# Changes to an antibody Fv against the netrin-1 NTR domain

Target, the NTR domain of mouse netrin-1: CDSYCKASKGKLKMNMKKYCRKDYAVQIHILKADKAGDWWKFTVNIISVYKQGTSRIRRGDQSLWIRSRDIACKCPKIKPLKKYLLLGNAEDSPDQSGIVADKSSLVIQWRDTWARRLRKFQQREKKGKC

Starting Fv, numbered sequentially along each chain: VH: QVQLVQSGAEVKKPGASVKVSCKAFGYDFTNRAIHWVRQAPGQGLEWVGWIFPLDGDTRYAQKFQGRVTMTRDTSISTAYMELSRLRSDDTAVYYCAREKGIFRPYFDSWGQGTMVTVSS VL: DIQMTQSPSSVSASVGDRVTIACQASQYVRRYVNWYQQRPGKAPQLLIYAASKLASGVPSRFSGSGSGTDFTLTINSLQPEDFATYYCQQVYDYIDTFGGGTKLEIK

Backbone model:
Amino acid sequence: CDSYCKASKGKLKMNMKKYCRKDYAVQIHILKADKAGDWWKFTVNIISVYKQGTSRIRRGDQSLWIRSRDIACKCPKIKPLKKYLLLGNAEDSPDQSGIVADKSSLVIQWRDTWARRLRKFQQREKKGKC
Amino acid sequence: QVQLVQSGAEVKKPGASVKVSCKAFGYDFTNRAIHWVRQAPGQGLEWVGWIFPLDGDTRYAQKFQGRVTMTRDTSISTAYMELSRLRSDDTAVYYCAREKGIFRPYFDSWGQGTMVTVSS
Amino acid sequence: DIQMTQSPSSVSASVGDRVTIACQASQYVRRYVNWYQQRPGKAPQLLIYAASKLASGVPSRFSGSGSGTDFTLTINSLQPEDFATYYCQQVYDYIDTFGGGTKLEIK
Repeated sequence: CDSYCKASKGKLKMNMKKYCRKDYAVQIHILKADKAGDWWKFTVNIISVYKQGTSRIRRGDQSLWIRSRDIACKCPKIKPLKKYLLLGNAEDSPDQSGIVADKSSLVIQWRDTWARRLRKFQQREKKGKC
Repeated sequence: QVQLVQSGAEVKKPGASVKVSCKAFGYDFTNRAIHWVRQAPGQGLEWVGWIFPLDGDTRYAQKFQGRVTMTRDTSISTAYMELSRLRSDDTAVYYCAREKGIFRPYFDSWGQGTMVTVSS
Repeated sequence: DIQMTQSPSSVSASVGDRVTIACQASQYVRRYVNWYQQRPGKAPQLLIYAASKLASGVPSRFSGSGSGTDFTLTINSLQPEDFATYYCQQVYDYIDTFGGGTKLEIK
């Protein structure tokens, strides 16, 4: 697991560079989790949308798919009924049936201080700092 | 089973307003946007706008900005589209459609349509 | 605004034929194009989303392809119920734009 998760450990820091590289940034609430073979399917509620670009991300219920190996190795570490910040790319989920998160995605346990930092990043993005 | 049921046909005079309803069944009404699309007789489809029932947020096509108002009543799972200052070229079938998709919309369920006729 | 140009505007074909309908976007839209079928007197129905994904319950004789600006809908082995009008839709930006439609008629 350590070598498998190496890339995701280096991505635990959320900064302006990571914010700029991702298509979307959302606050999610994990409602339940179901294992489906090589995948875990999470039912999530998207609480807030902080970045969406030209994408149209709605608040409300959505599916989040993560490979069983990623969950088993705890990269990411996800628990039911907890809230997370998720940054990812729309093309990781080509069939639109749900969000697919992988090692390139940033999944961090939510803290209320993230809201202020993300709004600062939004303002800097508006000024062209991406 | 997802179903959208719209209000009945309307006949209006120029200058009047019309309010079309769209009642949703078989899913959580608050979690999916409702789009409105119209079709004049013998013509193609024209997007009017959307409403997101969870918070009531809307977006309208520029052509309709200032004349259209979209609302909803979540207690009865119903979306509304009101078009004011009607003209004869507003004569069309008005459809509601449910949005699906996580990053880009597609309309997987449509109402049966409501004919609105504007004539003198 | 992104314009969607469908061609042909109408096509005559026989049951069992293969038909291809084209849709061209005025600018790059990746794969964010949907296709709808509208039978006479009925509401539109989703056939294809994300350029090539079949909607639930759509027969496998329908297929979609393309990316960027050029998109096609193909119907293999036409059935009587396939005679309808077909619309493409771009969903790349915040303004949903439909093509002008292609009417598929019995030859």

All structures and binding outcomes here were computed, and none was measured in an assay.

## VH I102P

My guess from the prediction is that VH I102P probably weakened binding. VH Ile102, in CDR-H3, had rested against target Gln62, Gln96, Gly98 and Ile99. Proline instead touched target Ser97 and made a backbone hydrogen bond with target Arg56, while VH Phe103 lost its own bond to that residue. The pose shifted, so the likely cost may have reflected rearrangement as well as lost packing. The starting Fv remained the working design.

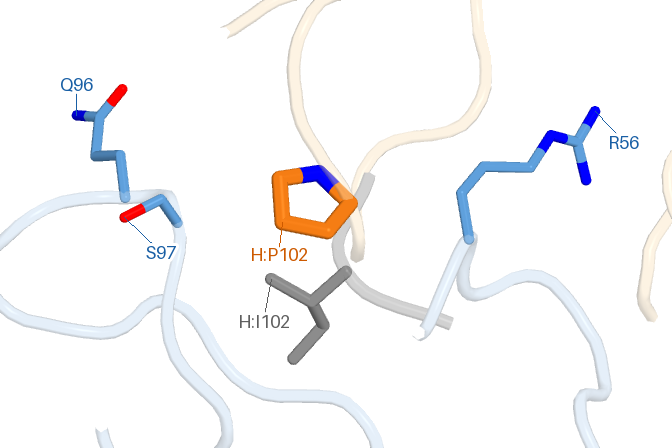
VH I102P near target Arg56, Gln96 and Ser97, with the old binder laid onto the new pose, the old side chain gray, the new one orange and target residues blue. Throughout, dashed lines are the polar contacts of just the one model drawn; the description keeps to bonds found in a majority of the models.

## VH N31K and VL Y49R/Y94Q

Computed for VH N31K with VL Y49R/Y94Q: probably weaker binding. In CDR-H1, VH Asn31 had packed against target Gly60 and Asp61, whereas lysine only grazed the surface. VL Arg49, in the framework, bonded to target Gln96 instead of the Asp95 backbone, and VL Gln94 bonded to target Ser55 and Arg56 instead of Gly53. The new polar contacts apparently did not repay what was lost, though no single change could be blamed.

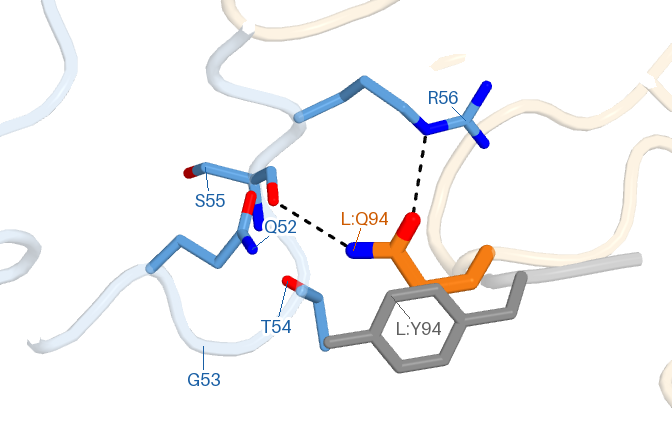
VL Y94Q beside the target loop from Gln52 to Arg56.

## VH I102S/R104A and VL Y94D

In the variant combining VH I102S/R104A with VL Y94D, the predicted hold on the target was far weaker. The changes removed the hydrophobic bulk of VH Ile102, the VH Arg104 side chain that bonded to target Thr54 and Ser55, and the VL tyrosine that bonded to target Gly53. The Fv could not be placed reliably, so there were no new contacts to interpret.

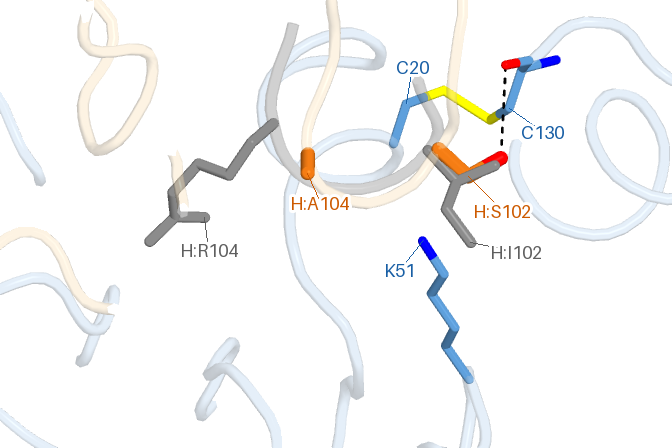
VH I102S/R104A with target Cys20, Lys51 and Cys130, the old binder overlaid on the new pose.

## VL Y32D

I read the prediction for VL Y32D as leaving binding about unchanged. This CDR-L1 tyrosine had only brushed target Ala90, and aspartate found no lasting partner. Elsewhere, VH Arg104 gained a salt bridge to target Asp92 while VH Ile102 lost some packing. The ring seemed dispensable, but the change was not kept.

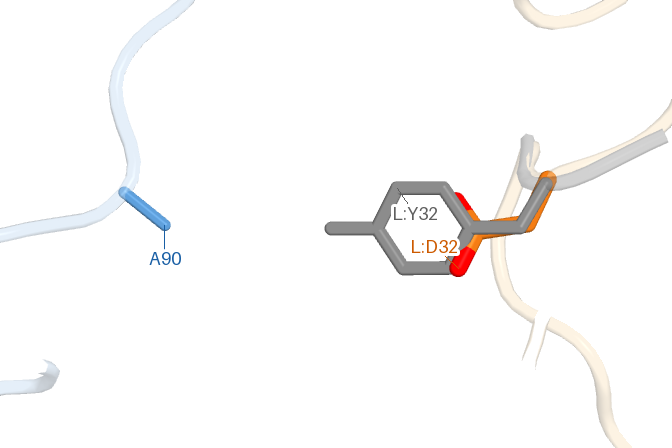
VL Y32D next to target Ala90.

## VH N31Q/W50Q/F103T

Computed for VH N31Q/W50Q/F103T: much weaker binding, with no trustworthy pose. VH Trp50 had lain against target Arg58, and VH Phe103 had nestled among target Tyr24, Ser55, Ile57, Ala90 and Ser93. Replacing both aromatic side chains with smaller polar ones plausibly stripped out important packing, although their effects could not be separated from that of lengthening VH Asn31.

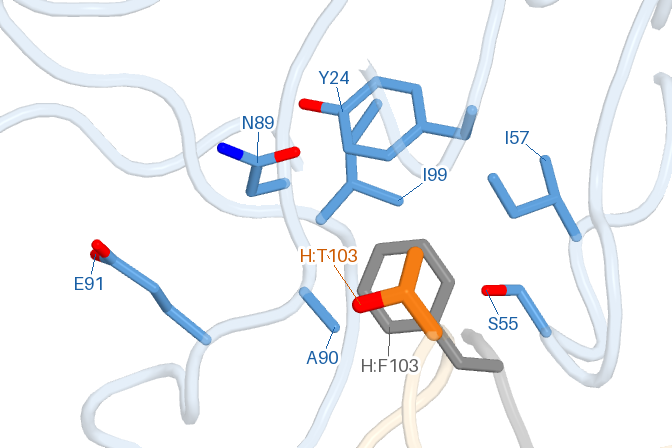
VH F103T among target residues including Tyr24, Ile57, Ala90 and Ile99.

## VH F52Y

In the VH F52Y variant, the modelled hold on the target was essentially unchanged. The CDR-H2 ring still leaned on target Arg58, and tyrosine added hydrogen bonds to target Gln62 and the Arg59 backbone. However, it no longer packed against Arg59, and VH Ile102 lost contact with target Gln62. Gains and losses may have cancelled, and the working design kept phenylalanine.

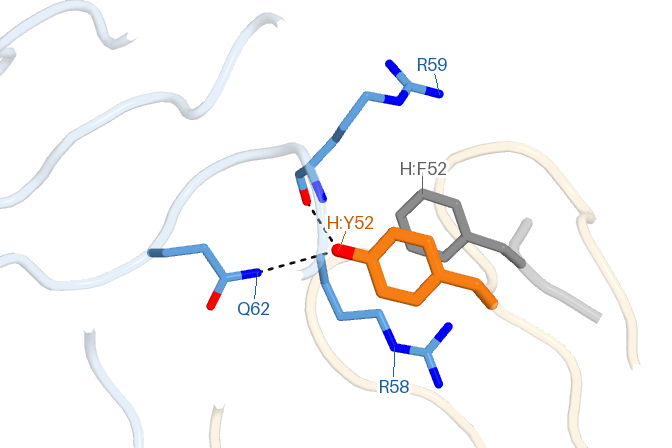
VH F52Y with target Arg58, Arg59 and Gln62.

## VL R30N

My guess from the modelling is that VL R30N left binding about where it was. VL Arg30 had formed a salt bridge with target Glu91, while asparagine made no persistent contact. Neighbouring VL Arg31 picked up a bridge to target Asp92, perhaps compensating along the same acidic loop. The change was not adopted.

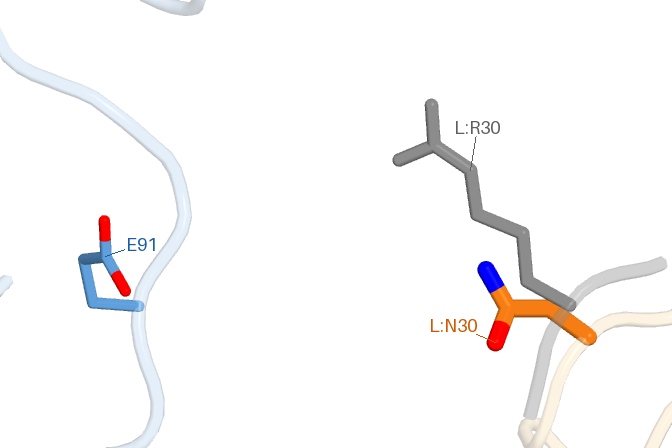
VL R30N beside target Glu91.

## VH F103I

Computed for VH F103I: weaker binding to the target. Isoleucine retained the packing against target Tyr24, Ser55, Ile57 and Ala90 and the backbone bond with Arg56. It traded target Ser93 for Ile99 and lost the backbone bond to target Gln96. With so much preserved, I inferred that hydrophobicity alone was insufficient, and that a flat phenyl ring filled this site better than a smaller, branched side chain.

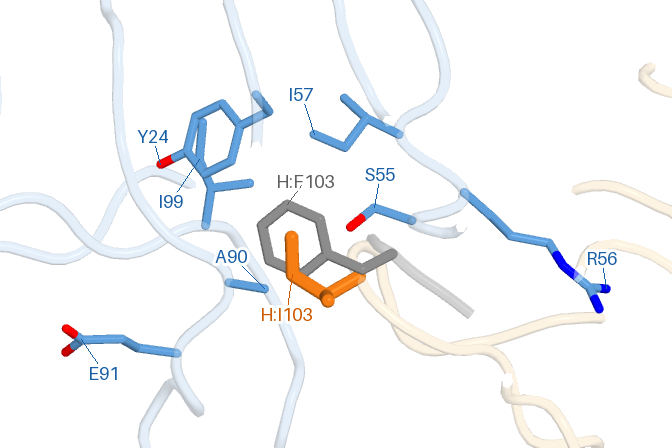
VH F103I amid target residues including Tyr24, Ser55, Ile57, Ala90 and Ile99.

## VL Y92H/Y94M/D96W

In the VL Y92H/Y94M/D96W variant, the expected hold on the target was far weaker, and no dependable pose emerged. Within CDR-L3, Tyr92 had scarcely reached target Thr54, Tyr94 had bonded to target Gly53, and Asp96 had paired with target Arg56. Putting bulky tryptophan in place of that arginine's charge partner was my main suspect, but it was not tested alone.

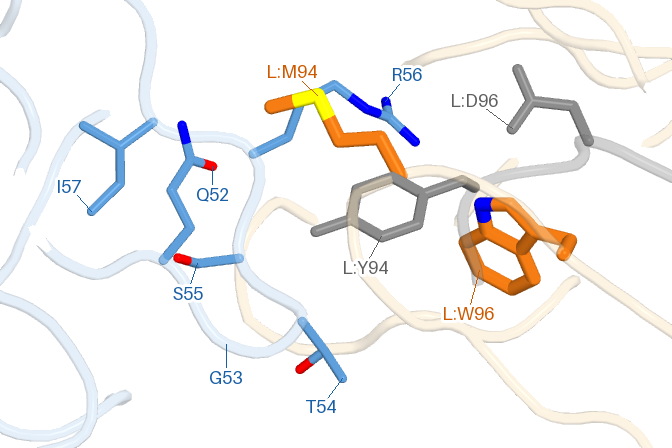
VL Y94M/D96W along target residues Gln52 to Ile57.

## VH I102S/F103P and VL R30N

I took the prediction for VH I102S/F103P with VL R30N to mean greatly weakened binding. The complex was too uncertain to assign contacts. Since VL R30N alone had been neutral, suspicion fell on the CDR-H3 pair. Those changes removed large hydrophobic side chains from the loop tip, and proline also lacks the backbone NH that phenylalanine can donate to a hydrogen bond.

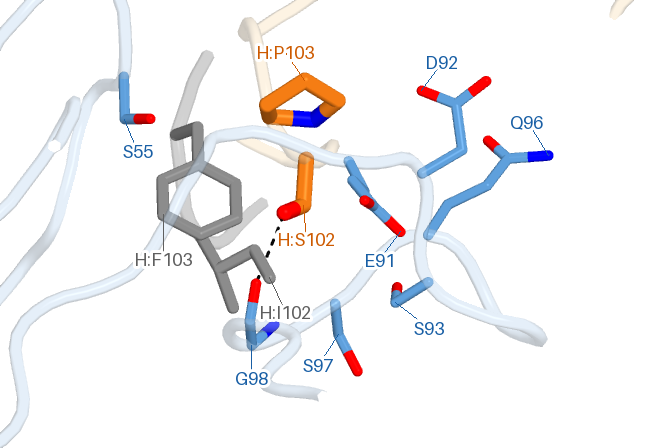
VH I102S/F103P near target residues including Ser55, Ser93, Gln96 and Gly98.

## VL R30N/Y32N/Y94F

Computed for VL R30N/Y32N/Y94F: tighter binding to the target. Neither asparagine held a steady contact. Without its hydroxyl, VL residue 94 gave up the hydrogen bond to target Gly53 and packed against target Gln52, Ser55 and Arg56. VH Arg104 exchanged its bonds to target Thr54 for a salt bridge with target Asp92, and VH Phe103 lost its backbone bond with target Arg56.

The new ring packing was an attractive explanation, but the credit belonged to the combination. All three changes entered the working design.

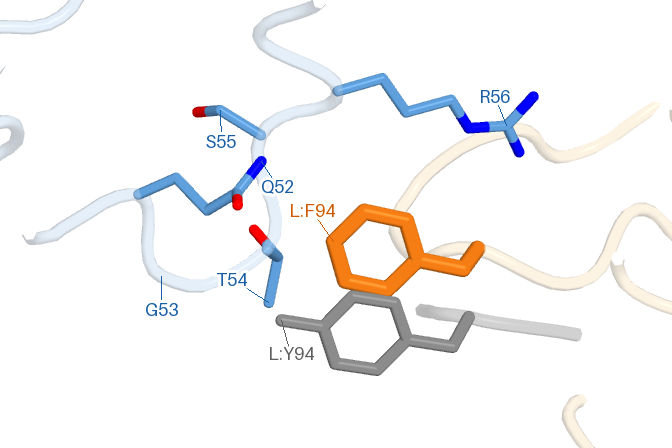
VL Y94F against the target segment from Gln52 to Arg56.

## VH F52Y with the revised VL

In this VH F52Y variant, the predicted hold on the target was stronger. As before, tyrosine stayed against target Arg58 and hydrogen bonded to target Gln62 and the Arg59 backbone. This time no contacts were lost elsewhere, which may explain why a previously neutral hydroxyl now paid off. VH Tyr52 was carried forward.

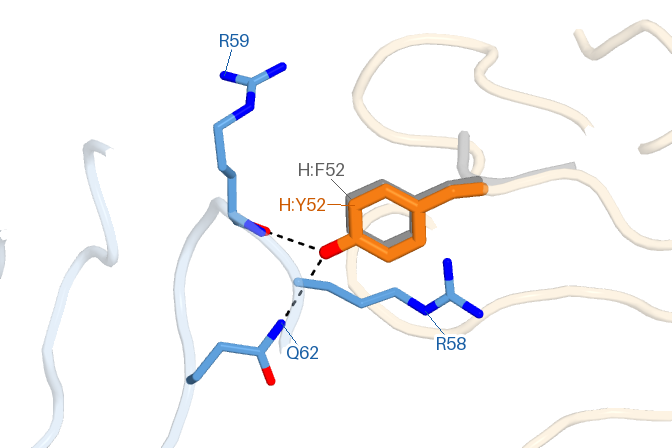
VH F52Y alongside target Arg58, Arg59 and Gln62.

## VH A33Q/I102N and VL F94N

My reading of the prediction is that VH A33Q/I102N with VL F94N sharply weakened binding. Each new side chain found a target partner for hydrogen bonding: VH Gln33 reached Arg58, VH Asn102 the backbone of Arg56 and Gly98, and VL Asn94 Arg56. Yet VH residue 102 stopped packing against target Ile57, Ser97 and Ile99, the VL Phe94 packing vanished, and VH Glu99 and Arg104 lost salt bridges. Polar groups must shed water to bond at an interface, so the additions probably returned too little.

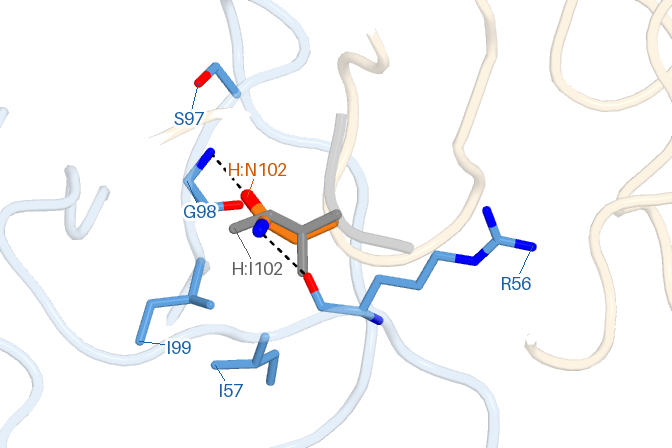
VH I102N with target Arg56, Ile57, Ser97, Gly98 and Ile99.

## VH R32H/A33S/I102P

Computed for VH R32H/A33S/I102P: slightly tighter binding. VH Arg32 had only skimmed target Ser97, whereas histidine packed there and hydrogen bonded to target Asp95. VH Ser33 had no stable contact. VH Pro102 preserved the backbone bond with target Arg56 that isoleucine made in the working design, along with packing against target Ile57, Gly98 and Ile99.

The pose shifted, bringing VH Asp28 into a salt bridge with target Lys41 and costing VH Tyr52 its bond to target Arg59. Proline retained more hydrophobic contact than it had in the starting Fv, suggesting that its fit depended on its surroundings. All three changes joined the working design.

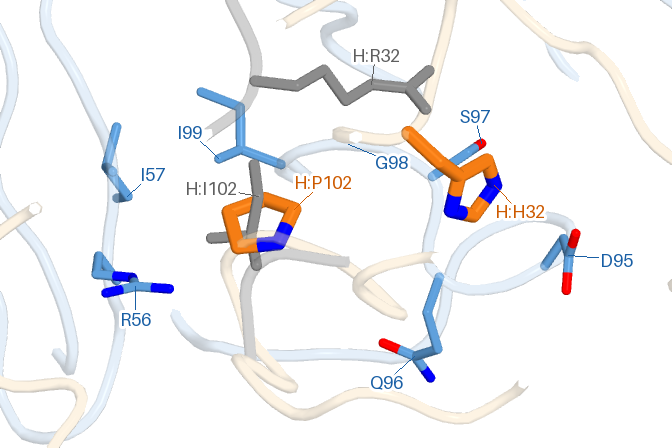
VH R32H/I102P near target Arg56, Ile57 and Asp95 to Ile99, the old binder overlaid on the new pose.

## VH K100L/R104A and VL F94D

With VH K100L/R104A and VL F94D, the computed hold on the target was about the same. VH Leu100 still touched target Gln96, but the salt bridges from VH Lys100 to target Asp95 and from VH Arg104 to target Asp92 disappeared. VL Asp94 made only glancing contact where phenylalanine had covered target Arg56, Ile57 and Arg58. New interactions, including a bridge from VH Glu99 to target Arg58, may have offset this, though the contacts did not fully explain the tolerance. The variant was set aside.

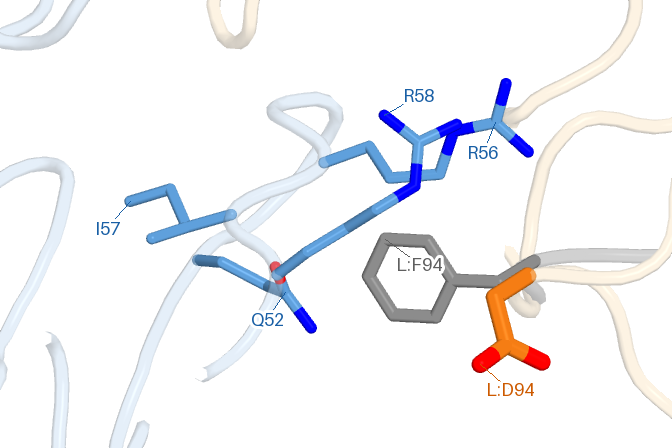
VL F94D near target Gln52, Arg56, Ile57 and Arg58.

## VH D55K/E99Y/F103W

Going by the prediction, my guess is that VH D55K/E99Y/F103W severely weakened binding. No reliable placement was found. VH Asp55 and Glu99 had paired with target Arg58 and Arg56, respectively, so the variant removed acids facing a basic loop and added a positive charge. Tryptophan may also have crowded the VH Phe103 site, but its effect was not isolated.

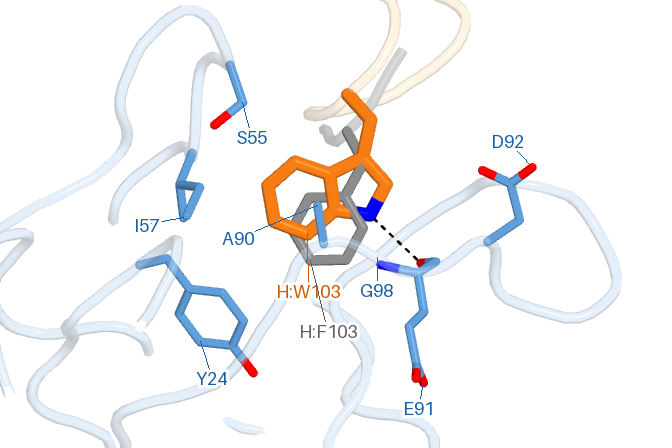
VH F103W among target residues including Tyr24, Ser55, Ile57 and Ala90.

## VH F103V

Computed for VH F103V: probably weaker binding. Phenylalanine had contacted target Tyr24, Ser55, Ala90, Ile99 and Val100. Of these, valine kept only Ala90, while adding a backbone bond to target Gln96. The pose moved and VH Asp28 lost its bridge to target Lys41. Like isoleucine, valine seemed too small for the site, and the working design kept its ring.

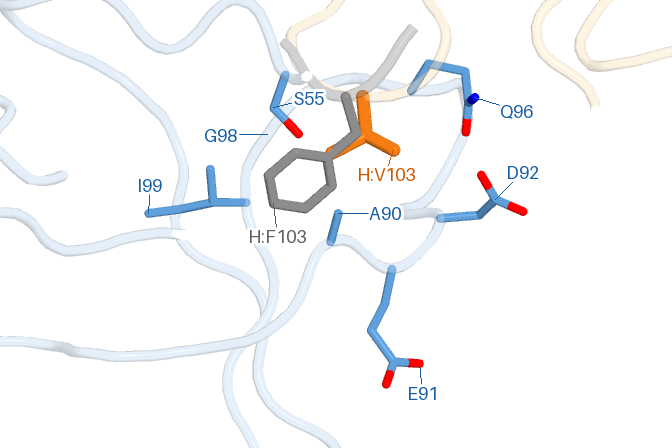
VH F103V near target residues including Ser55, Ala90, Gln96 and Ile99.

## The resulting design and what the target favored

The best design carried VH R32H/A33S/F52Y/I102P and VL R30N/Y32N/Y94F, and was predicted to bind far better than the starting Fv.

Its sequences: VH: QVQLVQSGAEVKKPGASVKVSCKAFGYDFTNHSIHWVRQAPGQGLEWVGWIYPLDGDTRYAQKFQGRVTMTRDTSISTAYMELSRLRSDDTAVYYCAREKGPFRPYFDSWGQGTMVTVSS VL: DIQMTQSPSSVSASVGDRVTIACQASQYVNRNVNWYQQRPGKAPQLLIYAASKLASGVPSRFSGSGSGTDFTLTINSLQPEDFATYYCQQVYDFIDTFGGGTKLEIK

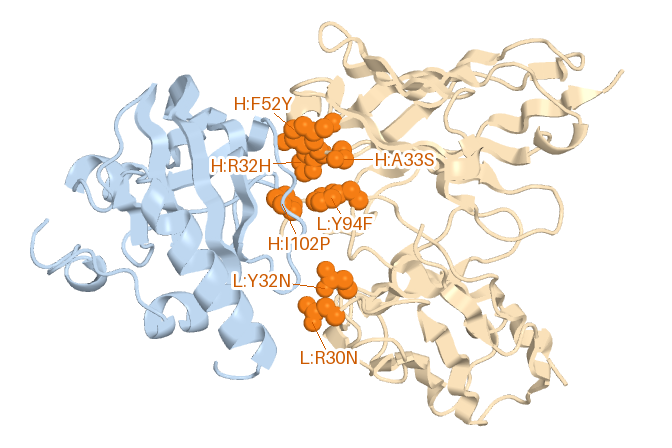
The whole final complex, with the target pale blue, the binder pale orange and side chains that differ from the start shown as orange spheres.

The predictions favored a nonpolar CDR-H3 tip, most clearly phenylalanine at VH 103 against target Tyr24, Ala90 and Ile99. Beside it, VH 102 suited isoleucine or, in the company of the other retained changes, proline. The target's basic loop was met by acids and rings: VH Glu99, VL Asp96 and VL Phe94 around target Arg56, and VH Asp55, Asp57, Trp50 and Tyr52 around target Arg58. Tyrosine at VH 52, bonding to target Gln62, helped only after VL had changed.

The target's acidic loop was met by VH His32, Arg98, Lys100 and Arg104, although some of those salt bridges, like the VL Phe94 ring, appeared replaceable. The predictions argued against shrinking VH Phe103, and against combinations that made the CDR-H3 tip polar or removed the acids facing the target's arginines. They favored extra hydrogen bonds where the surrounding packing largely survived.